Student: How can an antibody grip a surface that mixes greasy side chains with charges and amides? That is the problem at this site on a Bacteroidota toxin.

The target sequence: MAKVILRQEAIDDLNDIWDYTFEKWSEKQADRYYLTLKFACMQIGENPELGKQYDGINSNLLGLRTGKHIIFYQQIAEDEIEIIRILHERMDLKNRIDE

The starting Fv, numbered sequentially along each chain: VH: EVQLVQSGGDLVQPGGSLRLSCAVSGFTFSKYYMTWVRQAPGRGLEWVSLIYLAGNTNYADSVKGRFTISRDNSKNTLYLQMNSLRVEDTAVYYCARVVVTGSGGLAIDYWGQGTLVTVSS VL: DIQMTQSPSALSASVGDRVTITCQASQDVYEFLNWYQQKPGKAPKLLIYDASTLQTGVPSRFSGGGSGTDFTFTISSLQPEDIATYYCHQFDWQTSTFGQGTKVELK

Predicted starting complex, target first:
């Protein structure tokens, strides 16, 4: 089981997703989706092989799709995973990850 | 070949206990989430419990506090400990393998054959 | 808690008929929707996951569609071996709920 660290940009992404979901739907839906994404992040630590490779964006970059978003991560040590970004599947992923 | 072989079903009285077992083969057990699903006679499917890789667990409200899901990766075996059994727990219990899908959701891709638990005075 | 409502509860159809079953979720479940087939006395079998993706080895007469809260399952030309009960299933990292099932019988 790997330690999972969220980069500050990924934390900001989660908060933006919560705010958007709240504004469009409800607090209940926002809470549910936020927790679904957070739990998926924790499960990446249990099984880093869950995601697909996104070599066209960055070598060693993995992404796990969850709902409408992709959780991008890298293994930064044998037992350590960093969550880089959590981006909507329709965004310009290459551009947004490099920000 | 993926196989899930179930055992431990029995007739028990209300308030009793029973432990179900599910021995697996044909895949790396420690890399898969596992679940129990039950089906009362003549009724639909009802999810019971899920166990993750690091030992986190989740339960249906109807069984919380009474049922315990566990796994022994060294024996390739999934367990369901059922305590304080009630008549409404009477069902066929299926163990099942869980996979992460391309959308990031979950699905059950292999099922055991089921084992009957009858709770009757 | 997420509730899954299937319609109809039962149907009768002839061989060759198009069969459609619907499933409605009480909340947005994205594409986290599966369909299972269960024949009498047997364990369920996965047919469709991610709302519309056929499981390996499943005949192409089976299809699924929808997203969010409204989903459909279709058998394009019913065969005798398709007589079964069909379940939709919402399943994600947090929640798991089956529909009540739809029994498909020969007319």
């Amino acid at each position: 089981m790997a330690k999972v660290i969220l980069r500050q940009e990924a934390i900001d992404d989660l908060n933006d997703i919560w705010d958007y979901t709240f504004e469009k739907w409800s607090e209940k839906q926002a809470d549910r989706y936020y927790l679904t994404l957070k739990f998926a992040c924790m499960q990446i630590g249990e099984n880093p092989e869950l995601g697909k490779q996104y070599d066209g964006i960055n070598s060693n970059l993995l992404g796990l799709r969850t709902g409408k978003h992709i959780i991008f991560y890298q293994q930064i040590a044998e037992d350590e995973i960093e969550i880089i970004r959590i981006l909507h599947e329709r965004m310009d992923l290459k551009n947004r990850i490099d920000e | 070949e993926v196989q899930l072989v179930q055992s431990g079903g029995d007739l028990v009285q209300p308030g009793g206990s029973l432990r179900l077992s599910c021995a697996v083969s044909g895949f790396t057990f420690s890399k898969y989430y596992m679940t129990w699903v039950r089906q009362a006679p003549g009724r639909g499917l009802e999810w019971v419990s899920l166990i993750y890789l690091a030992g986190n667990t989740n339960y249906a409200d109807s069984v919380k506090g009474r049922f315990t899901i566990s796994r022994d990766n060294s024996k390739n075996t999934l367990y369901l400990q059922m305590n304080s059994l009630r008549v409404e727990d009477t069902a066929v219990y299926y163990c099942a393998r869980v996979v992460v899908t391309g959308s990031g959701g979950l699905a059950i891709d292999y099922w055991g054959q089921g084992t009957l638990v009858t709770v009757s005075s | 808690d997420i509730q899954m409502t299937q319609s109809p509860s039962a149907l009768s159809a002839s061989v060759g008929d198009r069969v459609t079953i619907t499933c409605q979720a009480s909340q947005d479940v994205y594409e986290f929707l599966n369909w299972y087939q269960q024949k009498p006395g047997k364990a369920p079998k996965l047919l469709i996951y991610d709302a519309s993706t056929l499981q390996t080895g499943v005949p192409s007469r089976f299809s699924g569609g929808g997203s969010g809260t409204d989903f459909t399952f279709t058998i394009s030309s019913l065969q005798p071996e398709d007589i079964a009960t069909y379940y939709c299933h919402q399943f994600d990292w947090q929640t798991s709920t089956f529909g009540q099932g739809t029994k498909v019988e020969l007319k």

Tutor: The site is largely helical, with target L35 and F39 lying among R32, Q43 and E46, and a strand and loops alongside. Covering nonpolar surface can pay, but buried polar groups need partners. All structures and outcomes here are computed, and none has been tested by experiment.

Student: What does heavy-chain Y52M, in CDR-H2, do?

Tutor: It is predicted to diminish binding sharply. The tyrosine rests against target F39 and Q43, whereas the methionine variant has no reliable pose. A flexible chain may be a poor stand-in for a flat ring.

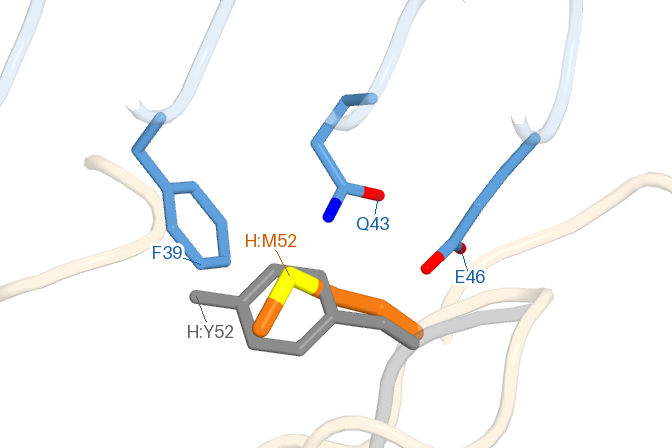
Heavy-chain Y52M is overlaid on the parent's pose near target F39, Q43 and E46, with the old side chain gray, the new one orange and target residues blue. Each close-up shows one of several predicted models, with close polar atoms joined by dashes; the text goes by what most predictions agree on, which may be fewer bonds.

Student: And light-chain D92N, in CDR-L3?

Tutor: That is expected to hurt badly. The aspartate forms a salt bridge with target R32, and with asparagine no convincing complex emerges. Their shapes are similar, so the charge probably matters.

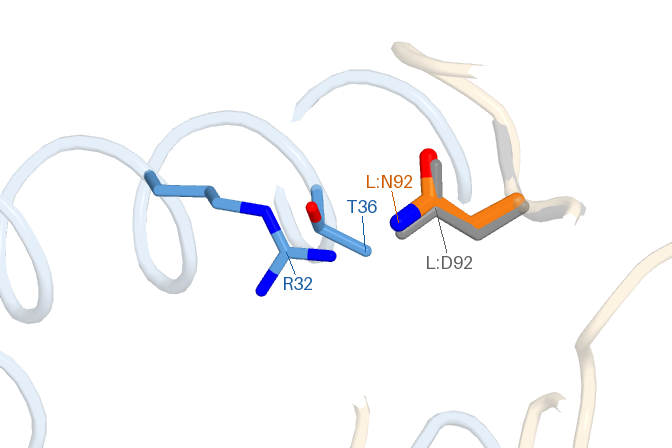
Light-chain D92N is overlaid on the parent's pose near target R32 and T36.

Student: How does heavy-chain Y52H fare?

Tutor: The modelled interface deteriorates greatly, leaving the pose uncertain. Histidine is aromatic, but its smaller, more polar ring may cover target F39 and Q43 less well than tyrosine's.

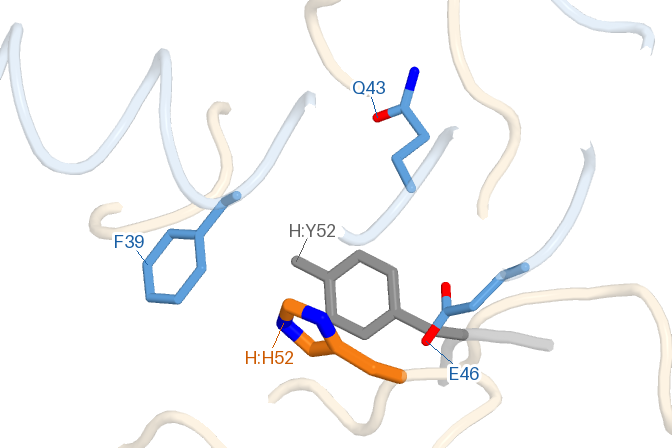
Heavy-chain Y52H is shown with target F39, Q43 and E46.

Student: What about heavy-chain Y33G, in CDR-H1?

Tutor: Predicted binding falls steeply. This tyrosine hydrogen-bonds to target Q43. Glycine has no side chain to offer and may loosen the loop, and the variant cannot be placed with confidence.

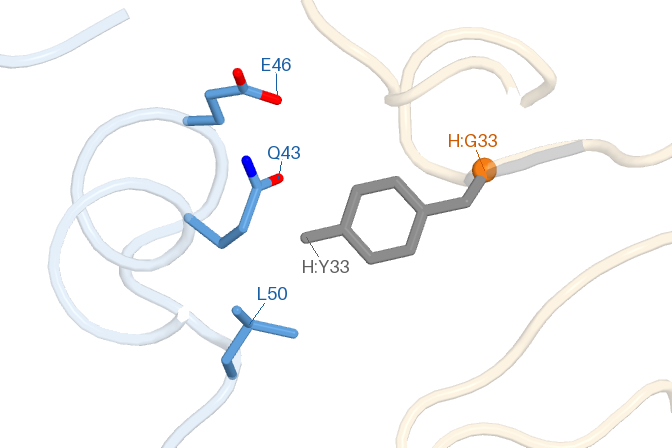
Heavy-chain Y33G is overlaid on the parent's pose near target Q43, E46 and L50.

Student: Suppose we take light-chain Y30R, in CDR-L1.

Tutor: It is expected to hurt a great deal. The tyrosine hydrogen-bonds to target Q29 and lies against target Y33, G67 and K68. Arginine yields no dependable pose, perhaps because it trades that ring for positive charge near a lysine.

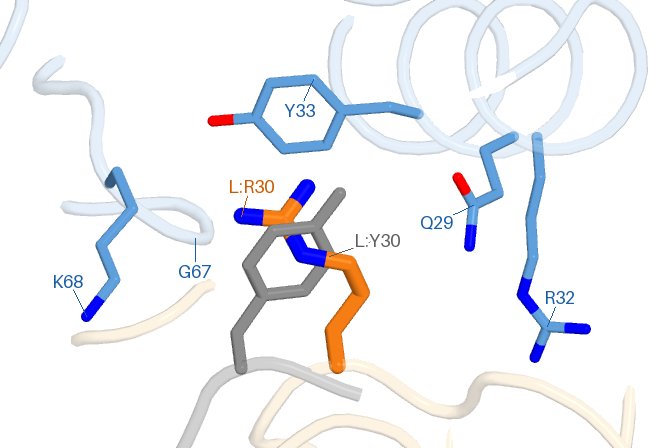
Light-chain Y30R is shown with target Q29, R32, Y33, G67 and K68.

Student: What happens with heavy-chain A54E and light-chain W93G together?

Tutor: The modelled interface deteriorates severely, with no settled pose. The alanine touches target M1 and E46, and its backbone bonds to E46, which a glutamate could repel. Glycine removes the indole covering target F39, A40 and Q43. Either substitution could be responsible.

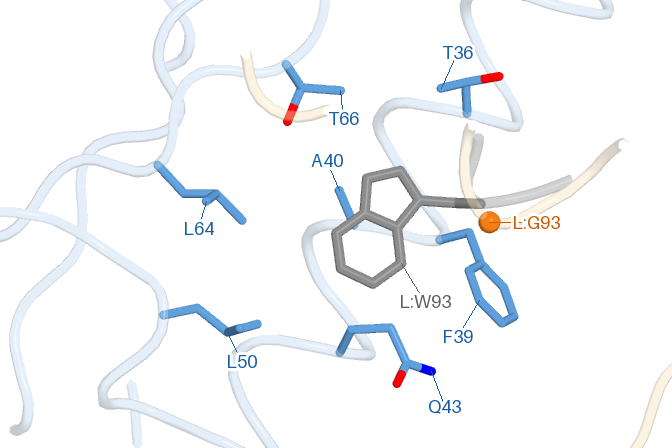
Light-chain W93G is overlaid on the parent's pose near target T36, F39, A40, Q43, L50, L64 and T66.

Student: And light-chain Q27K with D28N?

Tutor: The pair is predicted to diminish binding greatly. Light-chain Q27 only grazes target K28, Q29 and R32, while D28 makes backbone hydrogen bonds to the latter two. The variant has no trustworthy pose. Making the loop more positive beside a basic patch may explain that, though neither substitution is isolated.

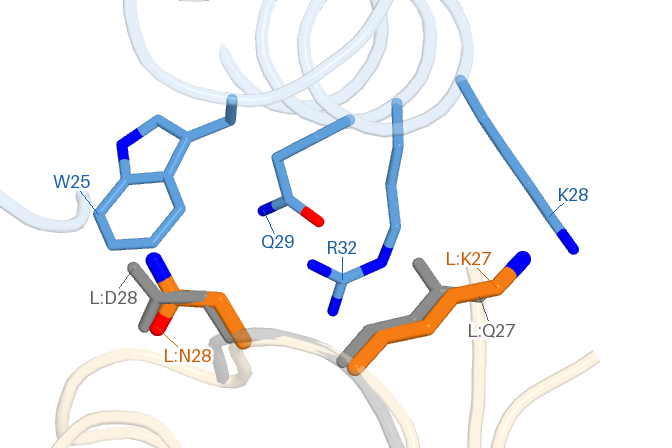
Light-chain Q27K and D28N are overlaid on the parent's pose near target W25, K28, Q29 and R32.

Student: What comes of light-chain Q94V, in CDR-L3?

Tutor: It is predicted to boost binding strongly. Glutamine hydrogen-bonds to target T36 and the backbone of R32; valine instead nestles against L35, T36 and F39. A compact nonpolar group seems worth more here than those bonds, which must compete with water. This variant becomes the parent.

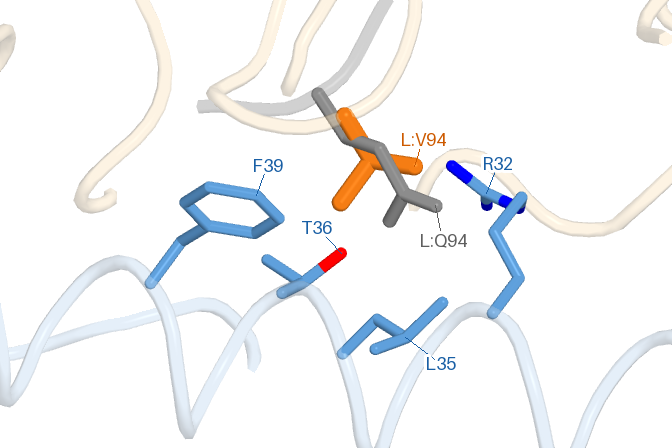
Light-chain Q94V is shown with target R32, L35, T36 and F39.

Student: How about heavy-chain Y52F with T57A?

Tutor: The modelled interface improves, and both are carried forward. Phenylalanine keeps tyrosine's packing against target F39 and Q43, so the hydroxyl looks dispensable. Neither residue at heavy-chain 57 steadily touches the target. The contacts don't explain the gain, and neither substitution can claim it alone.

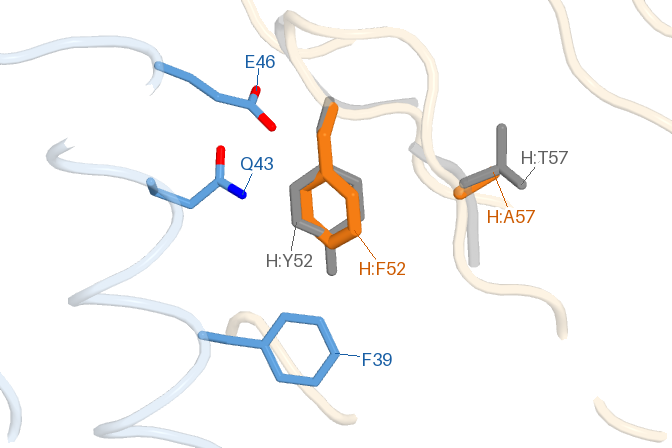
Heavy-chain Y52F and T57A are shown with target F39, Q43 and E46.

Student: What do light-chain D28M and W93V do together?

Tutor: They are expected to hurt considerably, so the parent stays. Methionine keeps the backbone bonds and adds packing on target W25 and Q29, but valine reaches only F39, giving up A40 and Q43. Heavy-chain F52 slips from target F39 and Q43 to M42, and heavy-chain Y33 picks up target E46 as L53 loses its bond there. Losing the indole may shift the interface, though losing the aspartate's charge could also contribute.

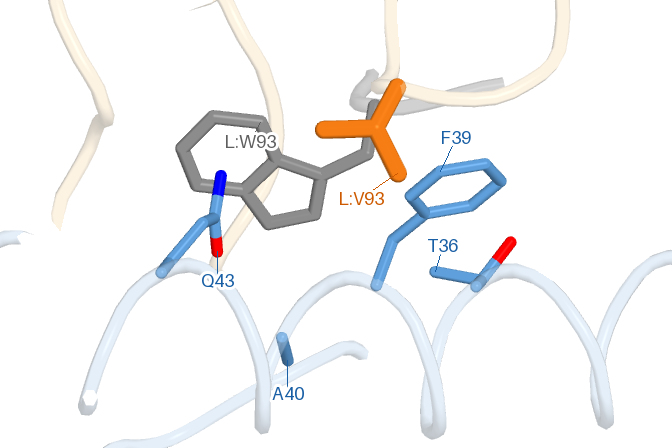
Light-chain W93V is shown with target T36, F39, A40 and Q43.

Student: And light-chain V94Y?

Tutor: Predicted binding drops a long way. Tyrosine still meets target L35 and F39, but exchanges T36 for R32. Light-chain W93 moves from target F39 to L50, heavy-chain F52 also loses F39, and heavy-chain Y33 loses its bond to Q43. The ring is probably too bulky for the space valine fills.

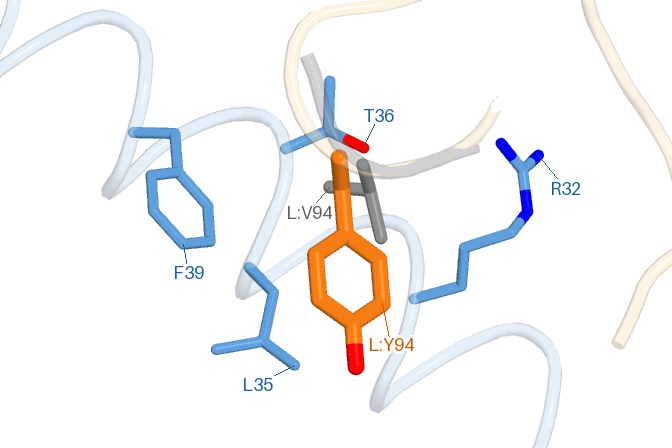
Light-chain V94Y is shown with target R32, L35, T36 and F39.

Student: What is the effect of heavy-chain Y32N, in CDR-H1?

Tutor: It is expected to help, and it joins the parent. Neither tyrosine nor asparagine makes lasting contact with the target, so any effect on the loop's shape is only a guess.

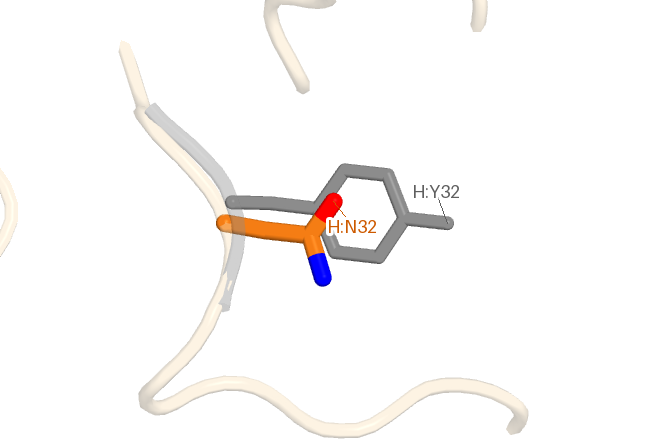
Heavy-chain Y32N is shown, with no target residue near enough to draw.

Student: How does heavy-chain F52I do?

Tutor: The modelled interface deteriorates markedly. Phenylalanine packs against target F39 and Q43, while isoleucine merely brushes Q43, and heavy-chain A54 loses its packing on target M1 and E46. Taken with methionine and histidine, this suggests the position needs a six-membered aromatic ring.

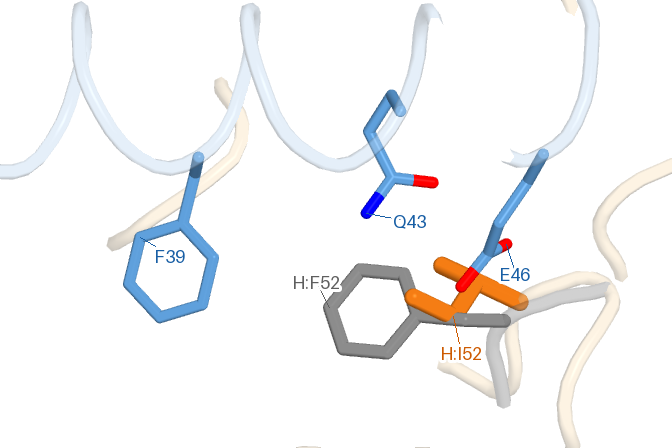
Heavy-chain F52I is shown with target F39, Q43 and E46.

Student: And heavy-chain Y33Q?

Tutor: It is predicted to diminish binding substantially. Glutamine preserves the hydrogen bond to target Q43 but not the packing that tyrosine has there in this parent. Heavy-chain F52 also stops packing on Q43, and A54 on target E46. The ring apparently supports its neighbours, which would fit the glycine result too.

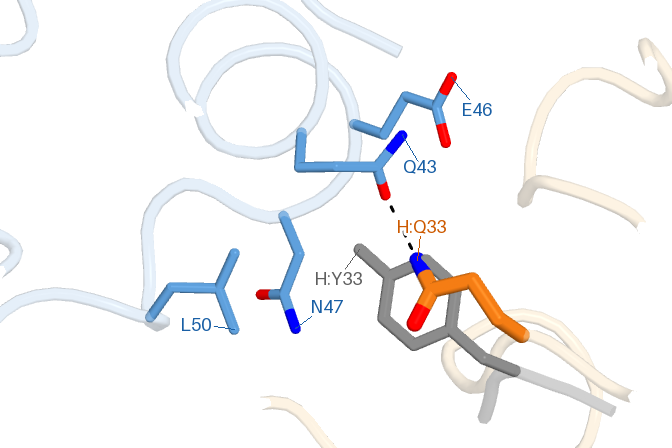
Heavy-chain Y33Q is shown with target Q43, E46, N47 and L50.

Student: What about heavy-chain V100L, in CDR-H3?

Tutor: It is expected to hurt, though more moderately, and valine stays. Leucine keeps the contact with target L50 and adds L64, but heavy-chain A54 loses target M1. The longer side chain may nudge the heavy chain out of place.

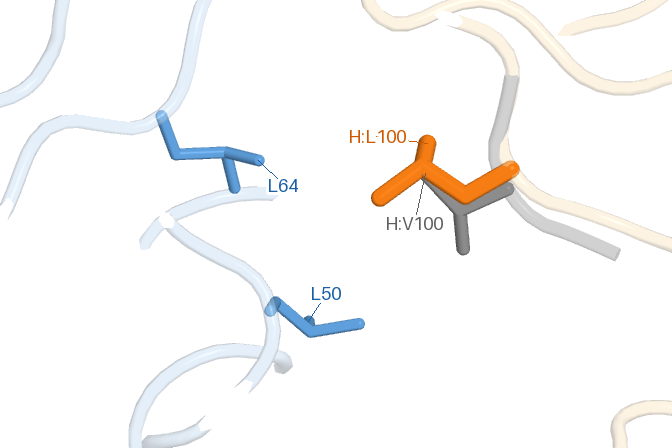
Heavy-chain V100L is shown with target L50 and L64.

Student: Which design is best overall?

Tutor: The one carrying light-chain Q94V and heavy-chain Y32N, Y52F and T57A. Its modelled interface is confident and far better than the starting one.

Its sequence: VH: EVQLVQSGGDLVQPGGSLRLSCAVSGFTFSKNYMTWVRQAPGRGLEWVSLIFLAGNANYADSVKGRFTISRDNSKNTLYLQMNSLRVEDTAVYYCARVVVTGSGGLAIDYWGQGTLVTVSS VL: DIQMTQSPSALSASVGDRVTITCQASQDVYEFLNWYQQKPGKAPKLLIYDASTLQTGVPSRFSGGGSGTDFTFTISSLQPEDIATYYCHQFDWVTSTFGQGTKVELK

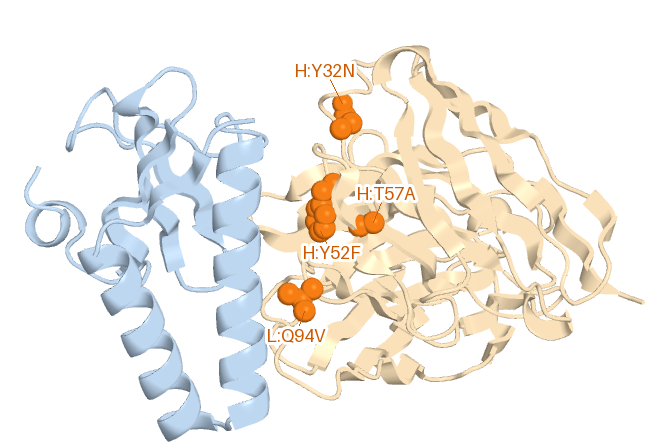
The whole final complex is shown with the target pale blue, the binder pale orange and side chains that differ from the start as orange spheres.

Student: So what does this target want from a binder?

Tutor: The predictions favor close packing around target F39 and Q43: a phenyl ring at heavy-chain 52, tyrosine at heavy-chain 33 and a small nonpolar valine at light-chain 94. Tryptophan at light-chain 93 looks valuable too, although it is only ever replaced alongside another substitution. Toward the basic side, they favor aspartate at light-chain 92 for target R32, and tyrosine at light-chain 30 for target Q29, Y33, G67 and K68. Backbone hydrogen bonds to target E46 and G67 round out the interface.

Avoid stripping out those rings, neutralizing that aspartate, making CDR-L1 more positive, or enlarging the valines at light-chain 94 and heavy-chain 100. In these models, an added contact or a preserved hydrogen bond counts for little when the surrounding packing suffers.